Nanobody recognition of a YbgC/FadM family thioesterase

The target was a YbgC/FadM family acyl-CoA thioesterase from Campylobacterales.

Target sequence: MQIRVYYEDTDTGGIVYHSNYLNFCERARSQAFFDKGLMPYLEDGHFVARKIIADYFKSAKLGDVLEVKTELTQMKAASFTLKQTVYKEDEKLFELEILLAHISFEGAPKKIDKETKELILSLF

Starting nanobody, numbered sequentially along its chain: QLQLVESGGGLVQAGGSLRLSCTASGSIGGAGWFRQGPGKEREFVAVILGINGRPYYVDSVKGRFTISRDNAKNTLYLQMNSLKSEDTAVYYCAASTPPRRRYMYWGKGTRVTVSS

Predicted complex (target, then binder):
């Protein structure tokens, strides 16, 4: 997925603010659903970022065109893990490992049903 | 069963603006706009997740298009500014409603033609 860096993504010096790499990765995850004509919702709960490991290698700046690559690295009964990497051309700028847990609307962990697991495997 | 009716399409010169409207027959959850250009597959344009959700845009329209909603009127809007010929498409409203939050209901579409 390609993302252009706009003024809103940067600090006053035109450098991408570090938390916005997480937003770029979240956009890439949601885009996978939208590309299939789906909302990124569960019928009986939602996905919550339970663990994030972020590595920052080099800064992006205003006007840069970035590539976000997303891959599924683990699927469990009530969670899955993605590796998301942000590139400018061939240069890695940022890497994210994110564990997304299925949480019921009442706040308890909940198993991901078979249909939803199959969807996640097809998206990433 | 949710019904969606789009309006506001038409012919406009490049650089111009249009505002699309989509009126729903009932309360809507996540809602958005998709488009299908000539000889192309339908693509995502913009979405608002939930009643007060953050908007999401495809990169090619970001900064030019603004999605908004009026929950009292069950109406979704797409303000399209700085239009380009590549924006020529049939624009579809899509929305979900509980209990099937992931499933989208679709409007019949409204045609937008951008002339150069």
């Amino acid at each position: 997925m390609q993302i252009r860096v706009y003024y809103e993504d940067t600090d006053t010096g035109g450098i991408v603010y570090h938390s916005n790499y997480l937003n770029f990765c979240e956009r890439a995850r949601s885009q996978a659903f939208f590309d299939k004509g789906l909302m990124p919702y569960l019928e009986d709960g939602h996905f919550v970022a339970r663990k994030i490991i972020a590595d920052y290698f080099k800064s992006a700046k205003l006007g840069d065109v970035l590539e976000v690559k997303t891959e599924l690295t683990q699927m469990k009964a009530a969670s899955f893990t993605l590796k998301q990497t942000v590139y400018k051309e061939d240069e890695k700028l940022f890497e994210l490992e994110i564990l997304l847990a299925h949480i019921s609307f009442e706040g308890a962990p909940k198993k991901i049903d078979k249909e939803t697991k199959e969807l996640i495997l097809s998206l990433f | 069963q949710l019904q969606l009716v789009e309006s506001g399409g038409g012919l406009v010169q490049a650089g111009g603006s249009l505002r699309l409207s989509c009126t729903a027959s009932g309360s809507i959850g996540g809602a958005g706009w998709f488009r299908q250009g000539p000889g192309k597959e339908r693509e995502f344009v913009a979405v608002i997740l939930g009643i007060n959700g953050r908007p999401y845009y495809v990169d090619s329209v970001k900064g030019r298009f603004t999605i908004s909603r009026d929950n009292a009127k069950n109406t979704l809007y797409l303000q399209m500014n700085s239009l380009k010929s590549e924006d020529t498409a049939v624009y579809y409203c899509a929305a979900s409603t509980p209990p099937r939050r992931r499933y989208m209901y679709w409007g019949k579409g409204t045609r937008v033609t951008v002339s150069s």

All structures and effects on binding described here were computed, and none was tested by experiment.

The first candidate carried G29V in the binder's CDR1, where the glycine made no consistent contact with the target. Its predicted binding trailed that of the starting design, which remained the baseline. The variant could not be placed reliably on the target, and the contacts offered no explanation for the loss.

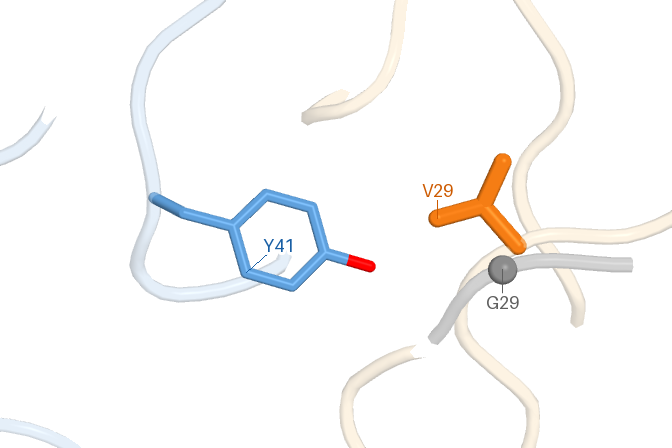
G29V beside target Y41, with the old residue gray, the new side chain orange and the target blue. In every panel, a dashed line is a polar contact in that particular model; the description keeps to bonds found in a majority of the models.

M104T altered a CDR3 methionine that lay against G37, L38 and M39 in a target loop. The mutation was predicted to make the nanobody bind far worse. No dependable complex emerged. Threonine, being short, branched and polar, probably could not cover this largely nonpolar patch as the flexible methionine had.

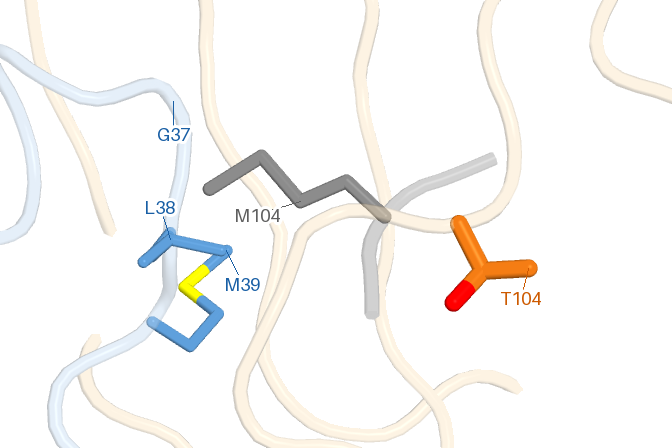
M104T laid onto the baseline's pose, with target G37, L38 and M39.

R54T and R100S came together. The binder's R54, in CDR2, formed a salt bridge with E26 on a target helix, while its R100 only grazed target E43. Judged against the baseline, the pair conferred greatly diminished predicted binding, with no well-defined pose. Removing two positive charges near acidic residues may have mattered, but neither mutation could be blamed individually.

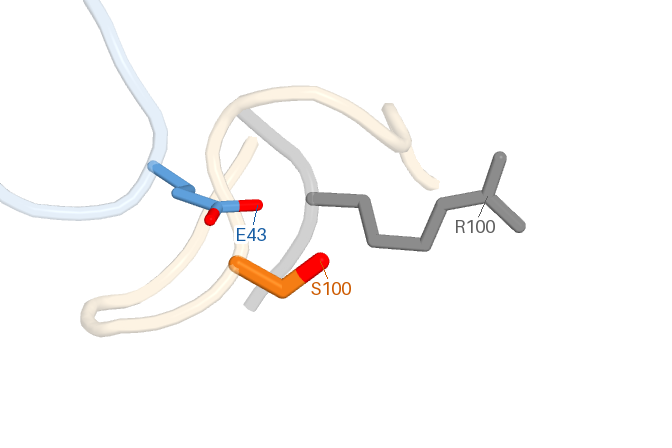
R100S beside target E43.

R102L replaced a CDR3 arginine that rested on target L38 and L119 and used its backbone to hydrogen-bond with target M39 and E43. Upon this mutation, the complex was predicted to form far less readily, and its geometry became uncertain. Leucine preserved hydrocarbon surface, so the missing ingredient was probably the reach or charge of arginine.

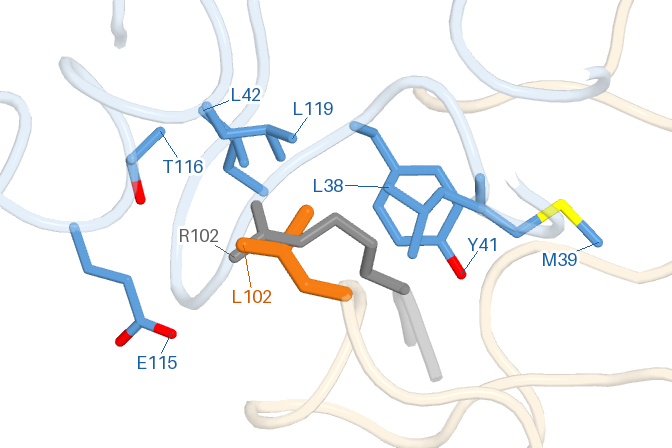
R102L among target residues including L38, M39, E115 and L119.

R101N changed the adjacent arginine, which lay against target Y41 and made a backbone hydrogen bond to target E43. Predicted binding by this variant fell far behind that of the baseline. Its new contacts could not be established, but asparagine may have been too short to cover the tyrosine ring.

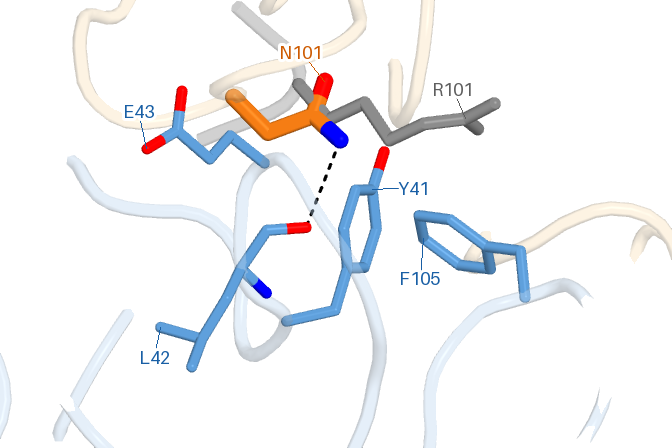
R101N with target Y41, L42, E43 and F105.

M104F put an aromatic ring in place of the methionine that covered target G37, L38 and M39. In the model, it made the nanobody bind far worse and left no trustworthy pose. The rigid ring may have fitted poorly with the rest of CDR3 as it then stood.

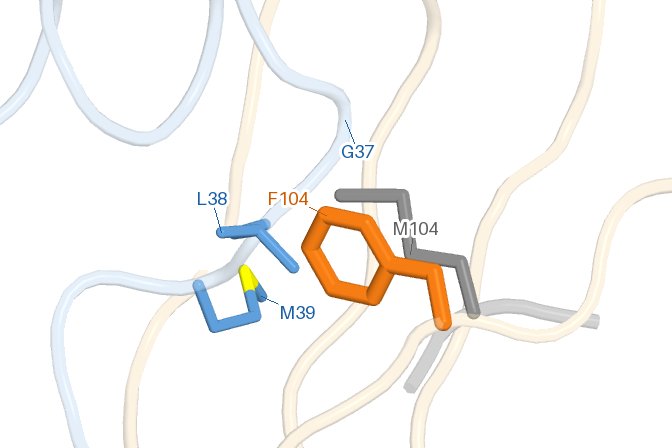
M104F facing target G37, L38 and M39.

The next candidate combined M104F, at the same patch, with P99S, which replaced a CDR3 proline in marginal contact with target E43. Relative to the baseline, the pair conferred improved predicted binding, and both mutations were carried forward. F104 covered target G37, L38 and M39, S99 still only brushed E43, and the binder's R102 lost its contact with target L119. Since M104F alone had fared badly, the serine made the difference when phenylalanine was present, perhaps by freeing the backbone to seat the ring. P99S was never examined alone.

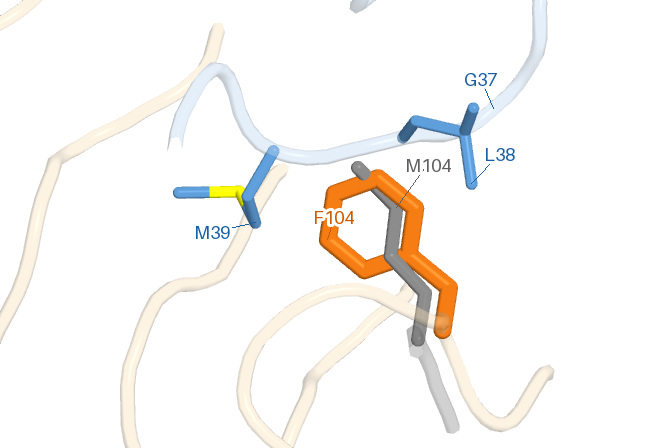
M104F in the double mutant, with target G37, L38 and M39.

L49D altered a CDR2 leucine that, in the new baseline, nestled among target F34, M39, P40 and Y41. With aspartate there, the complex was expected to form far less readily. No reliable arrangement was found. Burying a carboxylate among these nonpolar and aromatic groups would probably strip it of water with little compensation.

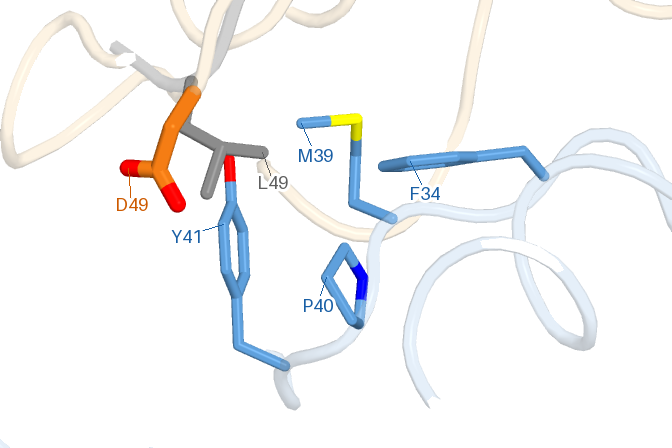
L49D laid onto the baseline's pose, with target F34, M39, P40 and Y41.

S99P restored the proline at a position that skimmed target E43, and the accompanying Y103T replaced a tyrosine resting on target L38. Computed binding by this candidate trailed that of the baseline by a wide margin, and its pose was unresolved. It recreated the unfavorable pairing of P99 with F104, so any cost of losing the tyrosine could not be separated out.

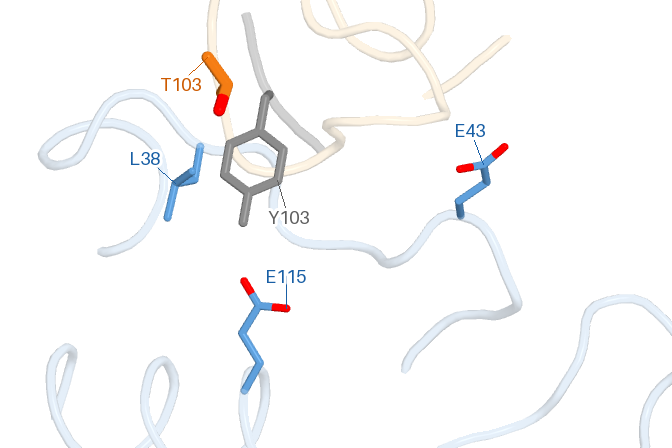
Y103T near target L38, E43 and E115.

F104Y added a hydroxyl to the binder's ring over target G37, L38 and M39. This was predicted to make the nanobody bind much worse. The model settled on no clear complex. A snug, mostly nonpolar site may have offered the hydroxyl neither room nor a hydrogen-bonding partner.

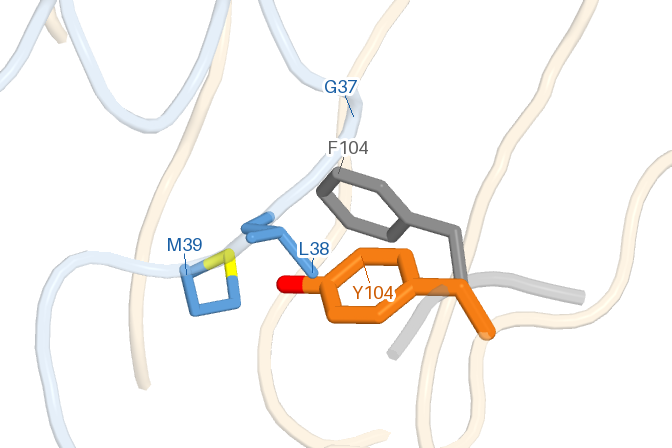
F104Y laid onto the baseline's pose, with target G37, L38 and M39.

R101L removed an arginine that now touched both Y41 and F105 of the target while keeping its backbone bond to E43. Compared with the baseline, it conferred sharply diminished predicted binding, without an interpretable pose. Hydrophobicity alone apparently could not substitute for the long side chain and flat cationic tip of arginine, which suit aromatic neighbors.

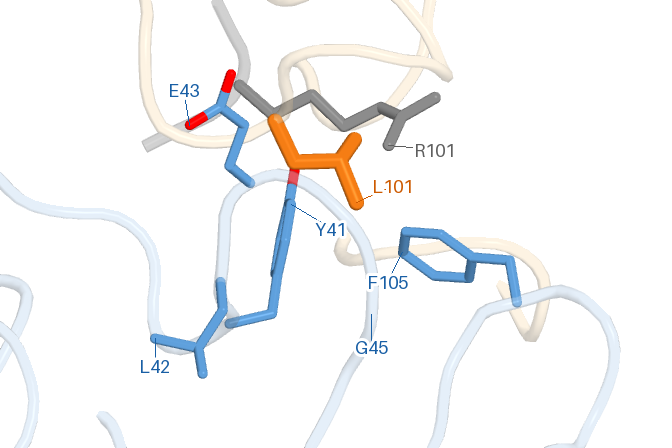
R101L among target residues including Y41, E43 and F105.

S96K changed a serine near the start of CDR3 that scarcely reached target M39. Upon this mutation, the modeled complex formed much less readily. The lysine's contacts remained unknown, but a long, charged side chain could have crowded the space beside the methionine.

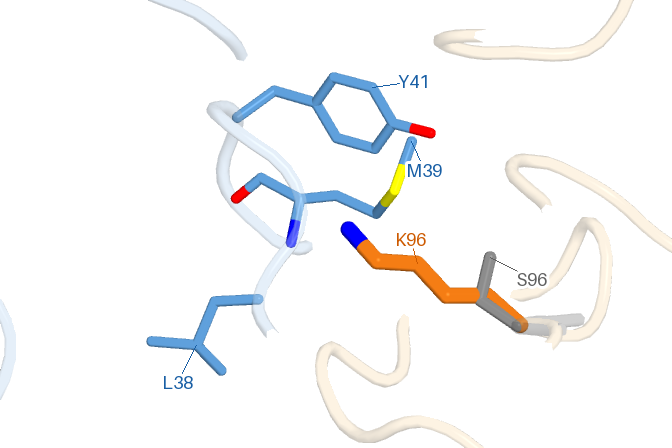
S96K laid onto the baseline's pose, with target L38, M39 and Y41.

R102E reversed the charge of an arginine that, in this baseline, formed a salt bridge with target E115, leaned on L42 and bonded through its backbone to M39 and E43. Predicted binding by the variant lay far below that of the baseline. Although no secure pose was obtained, repulsion from the target's glutamates plausibly added to the cost of losing the arginine.

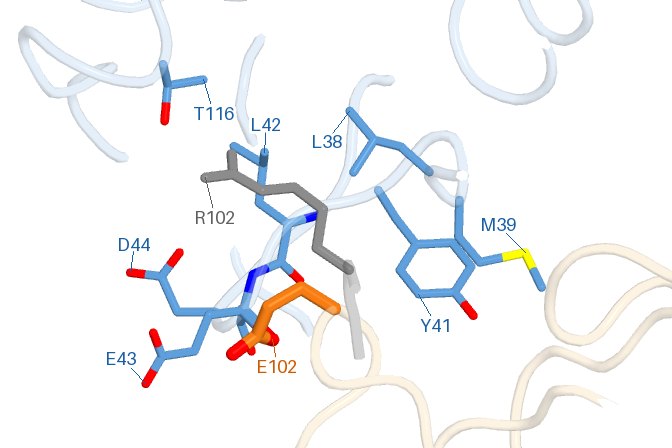
R102E among target residues including M39, L42, E43 and D44.

I48W and G50W introduced two tryptophans at the start of CDR2, where the isoleucine lightly touched target M39 and the glycine lightly touched target Y41. Together they were predicted to make the nanobody bind far worse, and its placement became uncertain. The added bulk may have disturbed the binder's local structure, but this candidate could not show which mutation was responsible.

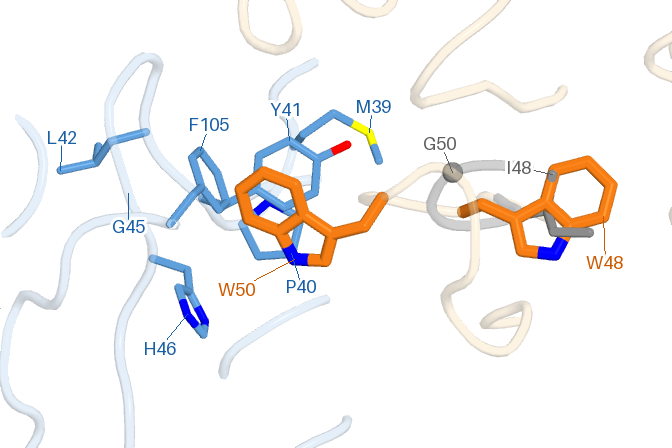
I48W and G50W laid onto the baseline's pose, near target residues including M39, P40 and Y41.

R102F exchanged the arginine beside target L42 and E115 for an aromatic residue. Judged against the baseline, it conferred much weaker predicted binding, again with no dependable structure. Leucine, glutamate and phenylalanine had now all fared badly here, suggesting that the site favored arginine's combination of length, positive charge and hydrogen-bond donors.

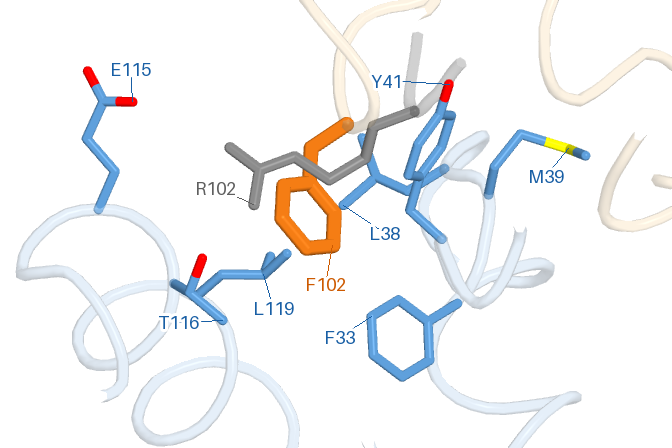
R102F among target residues including L38, M39, E115 and L119.

G29V was then made in the baseline containing S99 and F104, where the glycine still had no regular partner on the target. Upon this mutation, the complex was predicted to form more readily, and the candidate became the baseline. V29 lay against target Y41. The binder's R101 gained a hydrogen bond to the backbone of target L42, and its R102 gained contacts with target T116 and L119, although its D59 lost a hydrogen bond to the backbone of target R4. The contrast with the first candidate suggested that the value of this valine depended on the sequence of CDR3.

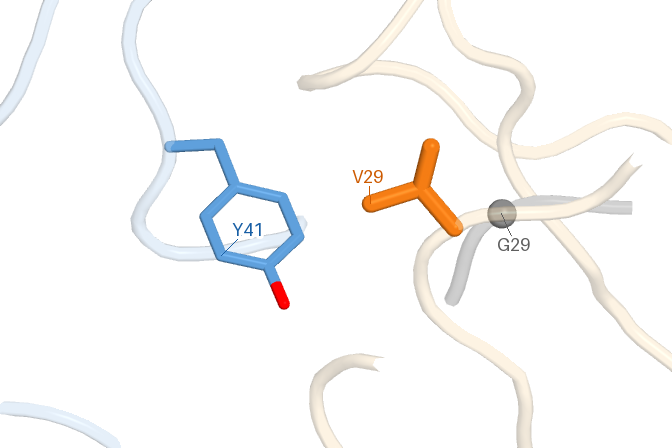
G29V beside target Y41.

R101Y replaced an arginine that by now lay against target Y41, E43 and F105 and hydrogen-bonded to L42 and E43. Predicted binding by the variant fell far short of the baseline's. The tyrosine retained only the contact with Y41. Elsewhere, the binder's V29 parted from target Y41, and its R102 lost both the backbone bond to target E43 and the packing against T116. Considered alongside the asparagine and leucine variants, this suggested that arginine helped hold the neighboring contacts in register.

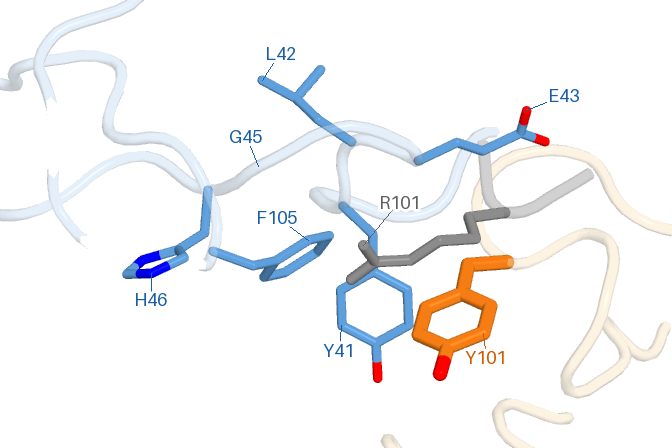
R101Y among target residues including Y41, L42, E43 and F105.

R54N substituted a neutral amide for the arginine paired with target E26. The nanobody was predicted to bind about as well as before, and the baseline kept R54. N54 found no lasting partner, so the salt bridge appeared to contribute little in this setting, perhaps because water could satisfy the glutamate equally well.

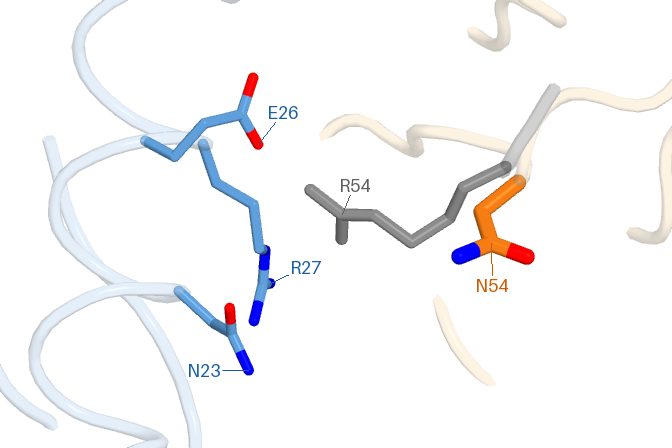
R54N near target N23, E26 and R27.

G50W, this time unaccompanied, replaced a glycine whose backbone now hydrogen-bonded to target Y41. Judged against the baseline, it conferred greatly improved predicted binding and was retained. Yet W50 made no persistent contact with the target, and the binder's L49 lost its packing against target F34, M39 and P40. The contacts therefore did not explain the gain, although replacing glycine might have restrained CDR2 in a useful shape. The result cast suspicion on I48W in the earlier double mutant, but that candidate had also lacked V29.

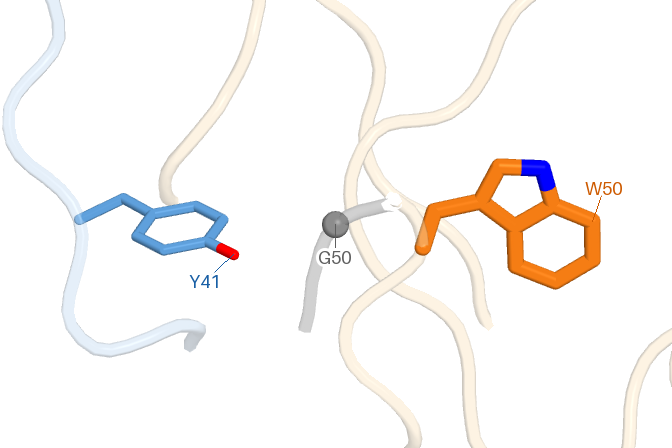
G50W with target Y41.

The best design overall carried G29V, G50W, P99S and M104F. It was predicted to bind far better than the starting nanobody, and its interface was modeled with confidence.

Final nanobody: QLQLVESGGGLVQAGGSLRLSCTASGSIVGAGWFRQGPGKEREFVAVILWINGRPYYVDSVKGRFTISRDNAKNTLYLQMNSLKSEDTAVYYCAASTPSRRRYFYWGKGTRVTVSS

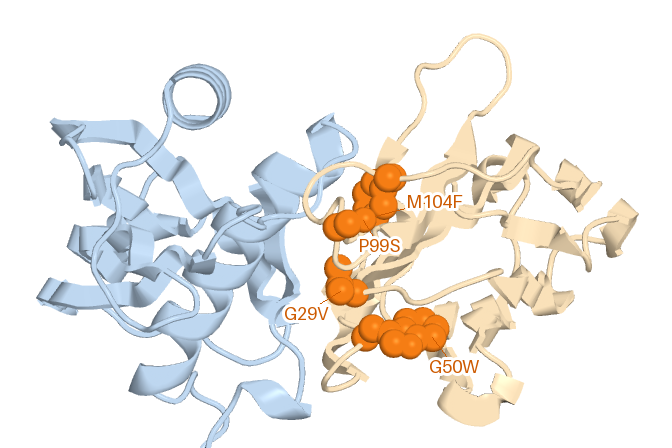
The whole final complex, with the target pale blue, the binder pale orange and the side chains that differ from the start as orange spheres.

The predictions favored a binder that gripped the target loop from G37 to E43 with CDR3. Arginine was preferred over every replacement tried at binder positions 101 and 102. R101 lay against target Y41, E43 and F105, R102 reached target L38, T116 and L119, and both hydrogen-bonded along the loop. The binder's Y103 touched target L38 and bonded to E115. Position 104 called for a sizable nonpolar side chain over target G37, L38 and M39, with phenylalanine favored when position 99 was serine rather than proline. With that CDR3, the models also favored valine at 29 against target Y41 and then tryptophan at 50, whose benefit seemed indirect.

A second, largely aromatic and nonpolar patch was never varied: the binder's F44, V47 and Y56 gathered around target F34, with Y56 also hydrogen-bonding to target E26. The salt bridge from the binder's R54 appeared dispensable. The predictions disfavored aspartate at binder position 49, lysine at 96, the hydroxyl-bearing threonine or tyrosine at 104, and paired tryptophans at 48 and 50. Such preferences could depend on context, since G29V, G50W and M104F each appeared in a poorer candidate before becoming part of the best one.